The target is the bacterial ribosomal silencing factor RsfS.

Target sequence: MFAQRIVELVEDKQASDIVMLDLRELNAFADYFVLCSGESDRQLKAILAAVEEGVEQEFKRHARAEGTSDTGWVLLDYDDVVVHIFSVALRDYYRLERLWSKATPVVVVQ

Starting minibinder sequence: GEKKELLEVTIKIPADPTEDDIADAVLEALKILRKKRLKEYKKLRIIAEYDDGEELIVELPLGGNIRLEAHEASAELFNAIWKRKQ

A model of the two together, with the target as the first chain:
């Protein structure tokens, strides 16, 4: 499954607080969100590269990417899956999973 | 074309909202924002109209990261409504 593979790619780079949310029952614009955090700009860059390169190599897909690792928030939009890569600070500040409290968490990796 | 100054979006919220009510209202805002041409505007304003007649307003500038900015605005709206509830 595409979203599950993204979880594995970010986990391989030691991302923290990895959550996959199933949005399909909410009549939302995407099927899944993948949220994760990194502790440094270097780690955020590594996570971002791992997702983009792994997805391109395995699925031949490209995201619409927004934000940068040095701002602490990068969004990768694959249409059916949206990936949010946060610094720890911005993960704590925005807590996007609260907006999606009705979504079913299907994967939670600490 | 030239960017317009302001995109204004209004959502409704119960006067004493539960966390789920807040999430529902903010999700509605995000869905509306995804359908708008945010690139055409310099600033986004979201107005939460409470059932008791009160209003809460969140604004943020719009740059080139429209998807990220829509999520940012939605999170700020959630936080603002939640903070008022406390």
């Amino acid at each position: 499954m595409f979203a599950q593979r993204i979880v594995e790619l970010v986990e391989d780079k030691q991302a923290s607080d990895i959550v996959m949310l199933d949005l399909r029952e909410l009549n939302a614009f995407a099927d899944y969100f993948v949220l994760c955090s990194g502790e440094s700009d270097r780690q955020l860059k590594a996570i971002l590269a791992a997702v983009e390169e792994g997805v391109e190599q395995e699925f031949k897909r490209h995201a619409r990417a927004e934000g940068t690792s040095d701002t602490g928030w990068v969004l990768l939009d694959y249409d059916d899956v949206v990936v949010h890569i946060f610094s720890v600070a911005l993960r704590d500040y925005y807590r996007l999973e609260r907006l999606w409290s009705k979504a079913t968490p299907v994967v939670v990796v600490q | 074309g030239e960017k317009k100054e302001l995109l204004e979006v209004t959502i409704k919220i119960p006067a004493d909202p539960t966390e789920d009510d807040i999430a529902d209202a903010v999700l509605e805002a995000l869905k509306i924002l995804r359908k708008k041409r945010l690139k055409e505007y310099k600033k986004l304003r979201i107005i939460a109209e409470y059932d008791d007649g009160e209003e809460l307003i969140v604004e943020l500038p719009l740059g080139g990261n429209i998807r990220l900015e829509a999520h940012e605005a939605s999170a700020e709206l959630f936080n603002a409504i939640w903070k008022r509830k406390q």

All structures and binding outcomes here are computational predictions, and none comes from an experiment.

The first variant, E19V/R34P/F78E/N79V, ranks far worse than the starting design, which remains the reference. In the reference, binder R34 forms a salt bridge with target D77, and binder F78 lies against target R98 and L99. The variant cannot be placed reliably. Proline may disrupt helix 1 and glutamate may suit a leucine surface poorly, but neither effect is isolated.

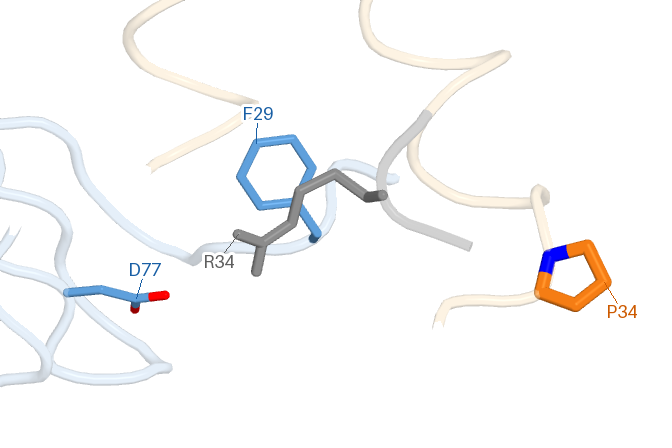
R34P near target F29 and D77, overlaid on the reference pose, with the old side chain gray, the new one orange and target residues blue. Dashes in these pictures mark polar contacts in a single prediction; the text counts only contacts that most of the models share.

With R67V alone, predicted affinity falls steeply. This arginine, early in helix 2, forms salt bridges with target E66 and D77 and rests against target R64 and L75. No dependable complex emerges with valine, which suggests that this acidic patch needs the arginine's reach and charge.

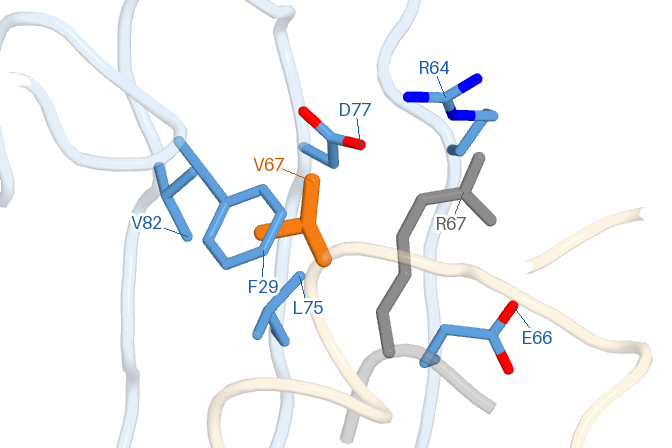
R67V with target R64, E66, L75 and D77.

L27I/N65Y is expected to enhance affinity and becomes the reference. In helix 1, I27 keeps the leucine's contact with target W100 and adds target L99. In the binder loop, Y65 packs against target G67 where asparagine made a backbone hydrogen bond. The added packing may help, though either mutation could be responsible.

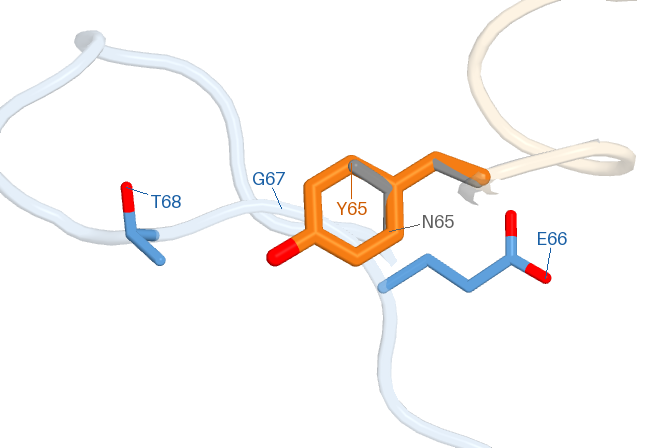
N65Y beside target E66, G67 and T68.

The modelled interaction gets weaker with L68P/F78Y, both in helix 2. Proline has no amide hydrogen, and the backbone hydrogen bonds from binder positions 68 and 66 to target E66 both disappear. Y78 keeps the phenylalanine's packing and adds a bond to the backbone of target R98, so proline is the likelier cause.

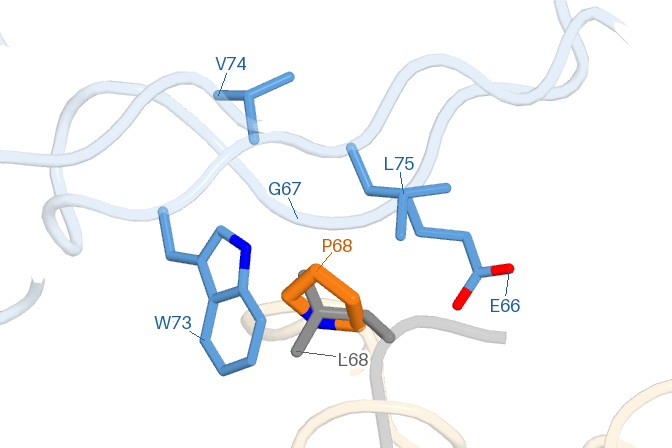
L68P among target E66, W73 and L75.

For R34Y/R67L, predicted affinity is lower. Y34 still touches target F29, and L67 keeps its backbone bond to target E66. However, both salt bridges to target D77 vanish, along with the one to target E66, and neutral packing seems a poor substitute.

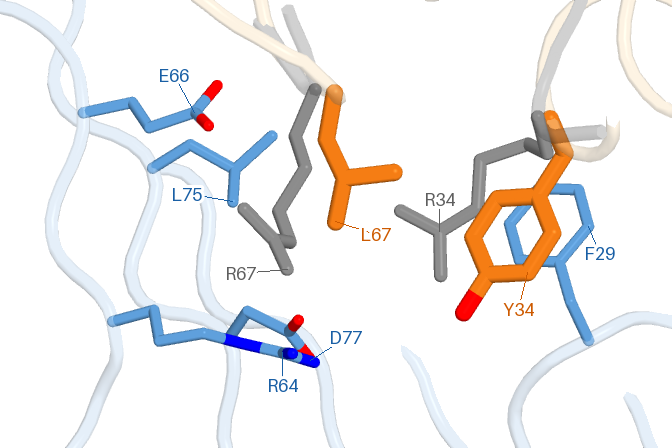
R34Y and R67L with target F29, E66, L75 and D77.

Predicted affinity rises with L30Y, which is carried into the new reference. In helix 1, tyrosine keeps the contact with target W100 but gives up target F29, which binder K31 and K35 now touch. Binder H71 trades target F29 and L75 for target L96. The benefit may lie in this rearrangement, since the tyrosine itself gains no contact.

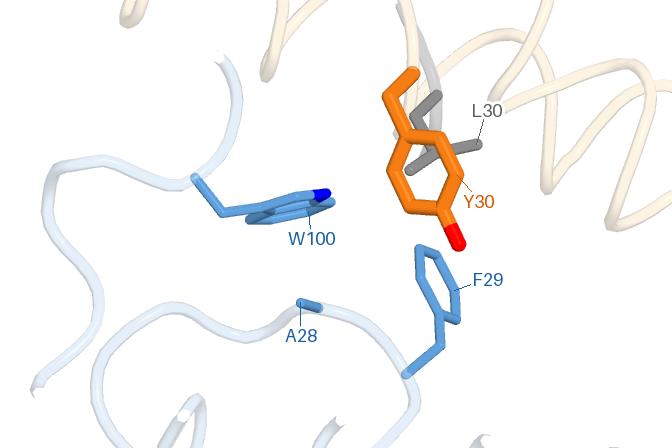
L30Y near target A28, F29 and W100.

L68P/F78A ranks far worse. Proline again removes a backbone bond to target E66, while alanine only grazes target L99, where phenylalanine covered both it and target R98. The drop exceeds that of L68P/F78Y, hinting that the aromatic ring matters, although the references differ.

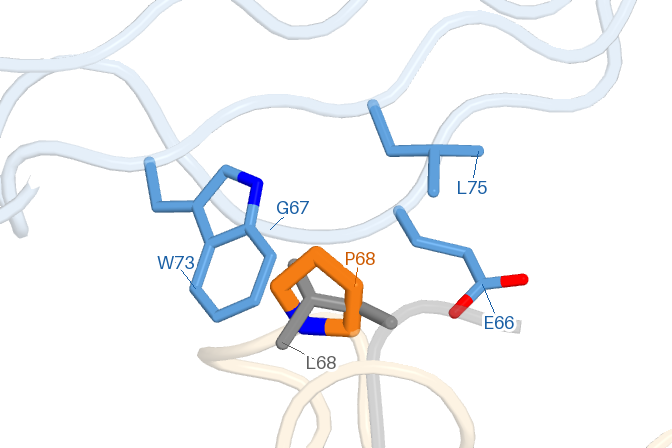
L68P beside target E66, G67, W73 and L75.

R67Y is expected to reduce affinity. Tyrosine preserves the backbone bond to target E66, lies against target L75 and hydrogen-bonds to target D77. That neutral bond apparently cannot replace the arginine's salt bridges.

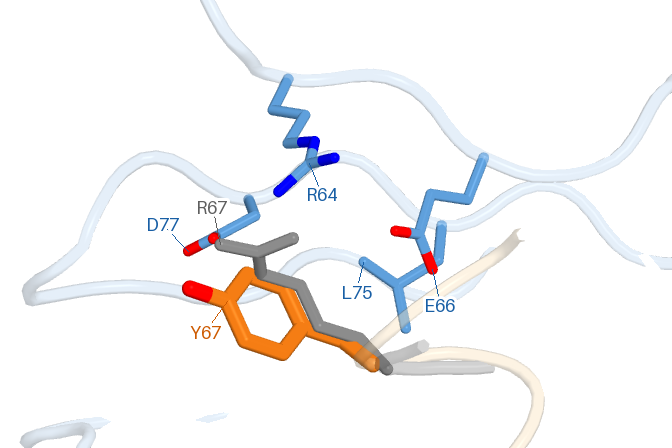
R67Y with target R64, E66, L75 and D77.

With I27W, the modelled interaction gets much weaker. Tryptophan still meets target W100 and also reaches target L26 and A28, but other contacts suffer: binder V26 leaves target L99, and binder K31 and H71 lose hydrogen bonds to target L26 and W100, respectively. The large ring probably disturbs how the helices sit.

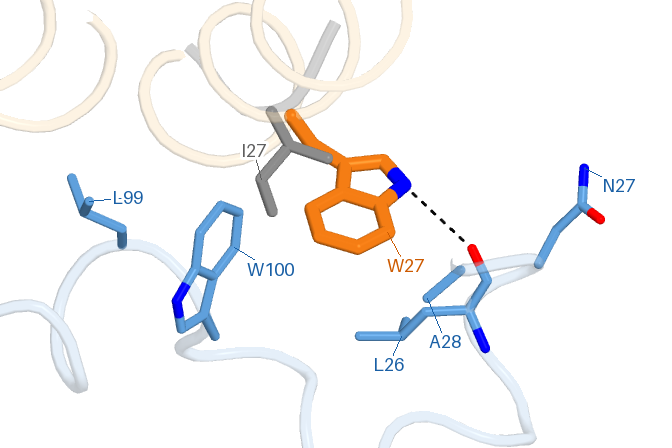
I27W among target L26, A28, L99 and W100.

Predicted affinity falls with Y65K/R67H/E69Q/E76K. H67 forms neither of the arginine's salt bridges, K65 loses contact with target G67, and K76 exchanges a hydrogen bond and packing with target Y93 for packing with target Y94. Binder position 69 has no lasting contact either way. The missing salt bridges fit the earlier results at 67, though their share is unknown.

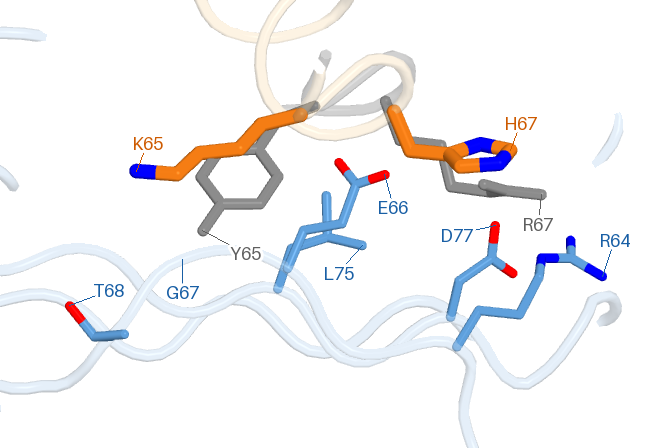
Y65K and R67H near target E66, G67, L75 and D77.

A23S/V26A/Y65N/N79V ranks better and takes over as the reference. In helix 1, S23 turns a glancing contact into a hydrogen bond with the backbone of target L99, and the smaller A26 still touches that leucine. In helix 2, V79 settles against target Y93 and Y94, where asparagine only brushed the former. Binder position 65 returns to asparagine, keeping target E66 but losing the packing with target G67. S23 and V79 are plausible contributors, but neither is tested alone.

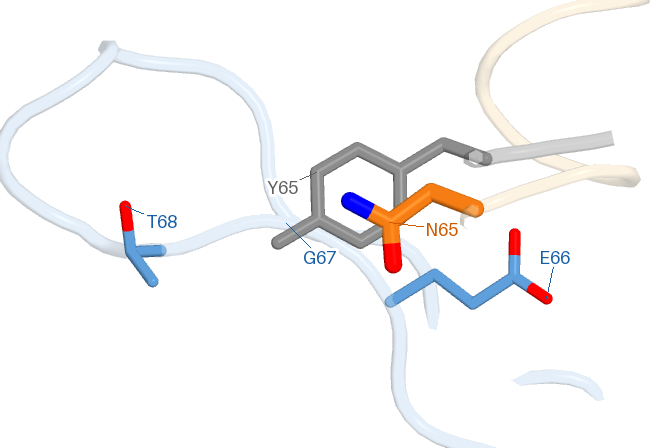
Y65N beside target E66, G67 and T68.

Predicted affinity is lower for S23N/H71F/E76K/W82E. N23 bonds to target S101 instead of the target L99 backbone, and K76 loses the hydrogen bond to target Y94. F71 keeps the histidine's contacts and adds target V82, while E82 replaces packing against target R98 with a salt bridge. These gains seem not to cover the losses, and no single cause stands out.

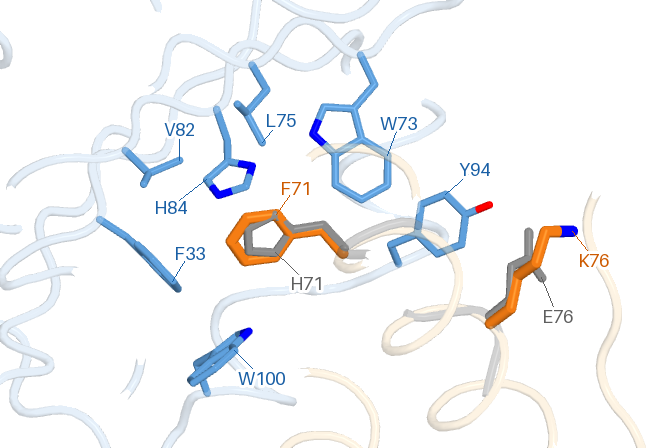
H71F and E76K with target F33, W73, V82, H84 and Y94.

A75Y is expected to reduce affinity sharply. The helix 2 alanine sits against target W73 and Y94; tyrosine additionally reaches target L96, L99 and W100, hydrogen-bonding to the last. The contacts alone do not explain the drop, but the space may be too tight to take a ring without strain.

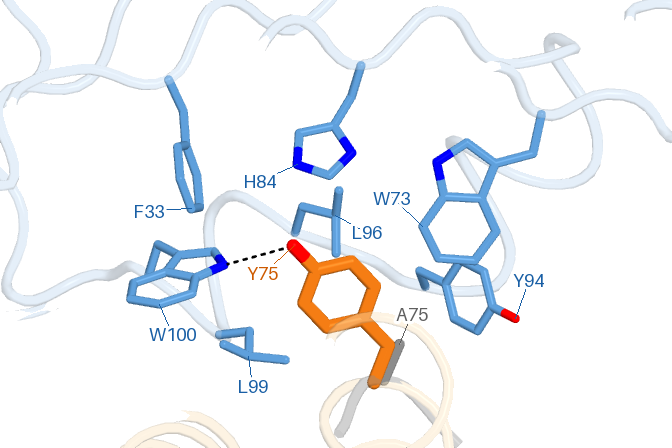
A75Y among target W73, Y94, L96, L99 and W100.

D20E/H71Q/E72L/A75Y also ranks far worse. Q71 keeps target W73 and gains target L96 but loses target F33, L75 and H84. Binder positions 72 and 75 both leave target W73 and touch only target Y94, while E20 stays against target K102. Given its effect alone, A75Y could account for much of this.

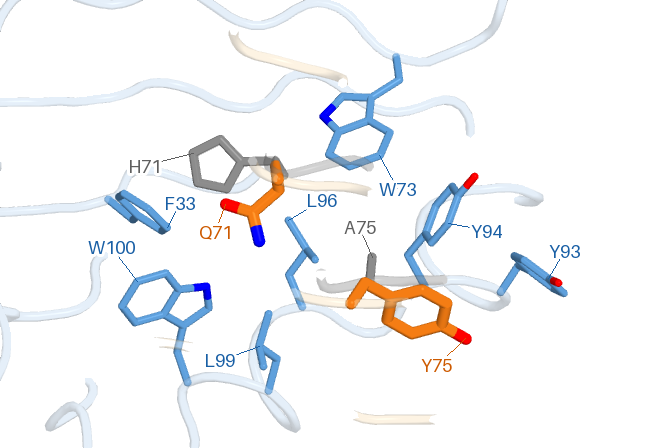
H71Q and A75Y near target F33, W73, Y94 and L96.

With L68N/A75V, predicted affinity falls a long way. Both original side chains rest against target W73, and the variant's placement is too uncertain to assign new contacts. A polar group at 68, a branched one at 75, or both may spoil the fit around that ring.

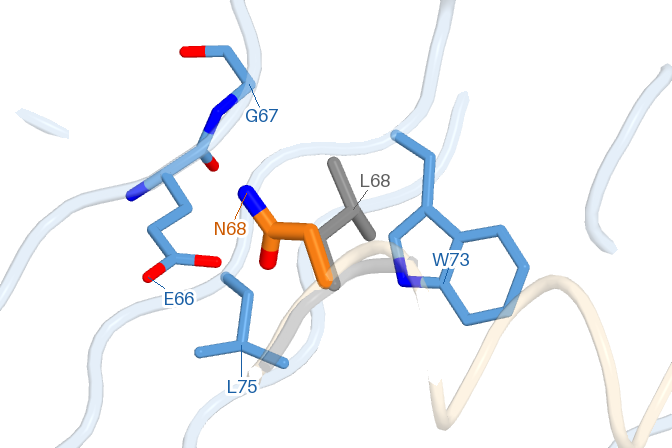
L68N overlaid on the reference pose, with target E66, W73 and L75.

The modelled interaction weakens with D20N/S23R/Y30F/F78I. R23 trades the backbone bond to target L99 for a bond to target S101 and brings positive charge close to target K102, which N20 no longer contacts. Binder E19 also loses its salt bridge to target R98. Because F30 and I78 retain their packing partners, the polar changes are a plausible, unproven cause.

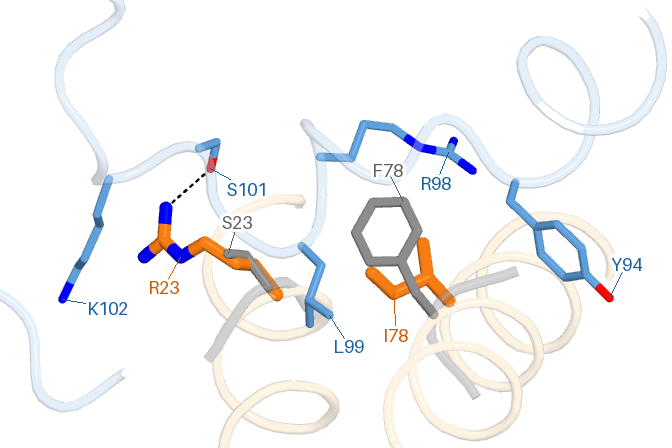
S23R and F78I with target R98, L99, S101 and K102.

R67Y/L68I ranks worse. Y67 hydrogen-bonds to target R64 but lacks the salt bridge to target D77, while I68 keeps the leucine's contacts and adds target L75. As with R67Y alone, the lost charge is the likely reason.

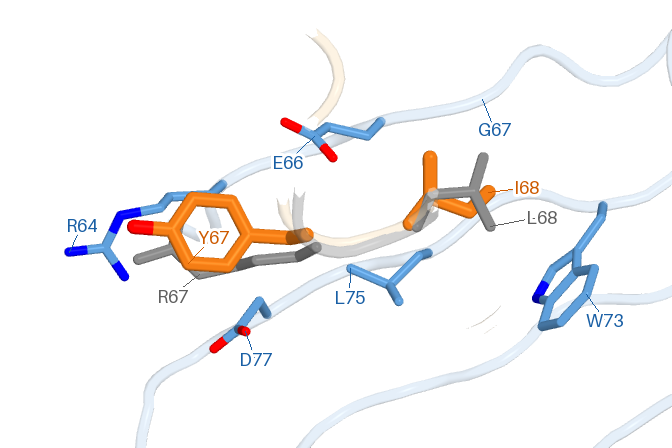
R67Y and L68I near target R64, E66, W73 and D77.

Predicted affinity is much lower for R34I/K35W/L68H/E76I. I34 stays against target F29, but W35 loses that contact, and I76 gives up the hydrogen bond and most of the packing with target Y94. H68 keeps the leucine's partners and adds target L75, yet nearby binder I66 loses its backbone bond to target E66. Several losses may be adding up.

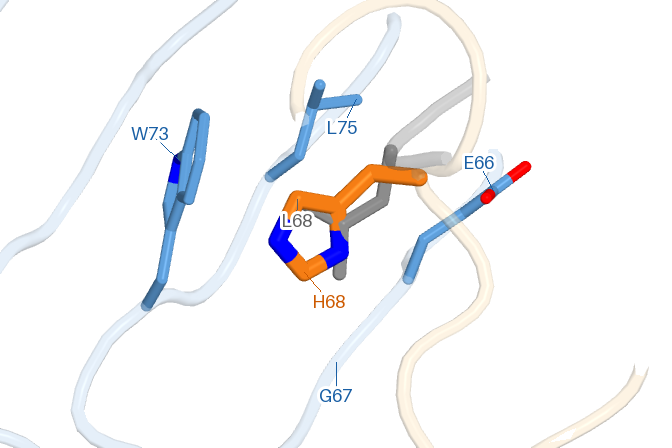
L68H beside target E66, G67, W73 and L75.

The best design overall carries A23S/V26A/L27I/L30Y/N79V relative to the start. Its predicted affinity is far higher, and its interface is modelled with confidence.

Final sequence: GEKKELLEVTIKIPADPTEDDISDAAIEAYKILRKKRLKEYKKLRIIAEYDDGEELIVELPLGGNIRLEAHEASAELFVAIWKRKQ

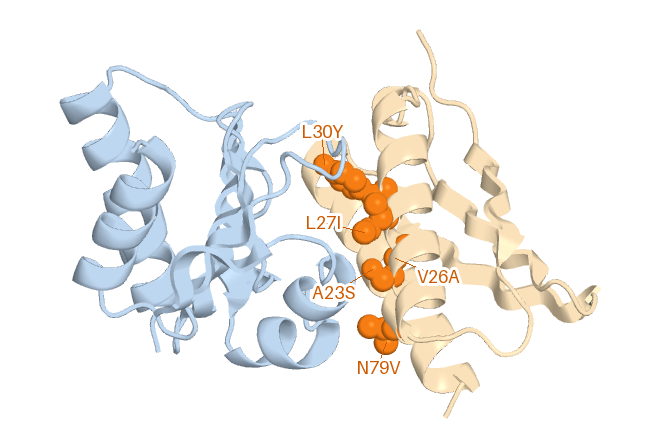
The final complex, with the target pale blue, the binder pale orange and side chains that differ from the start as orange spheres.

Against RsfS, the predictions favor a binder whose helix 2 begins with backbone hydrogen bonds from positions 66 to 68 to target E66, and with an arginine at 67 that reaches target D77. They favor a small alanine at 75, with binder L68 and H71 also gathered around target W73. Further along, the preferred set is a glutamate at 76 bonding to target Y94, an aromatic ring at 78 over target R98 and L99, and a valine at 79 against target Y93 and Y94. Of these positions, only 67 and 75 are tested singly.

On helix 1, the predictions favor tyrosine at 30 and a medium-sized aliphatic residue at 27, both against target W100. More tentatively, they favor serine at 23 for its bond to the backbone of target L99. They argue against replacing binder R67, placing proline in the interface helices, or putting large rings at 27 or 75, where extra contacts come with much lower predicted affinity.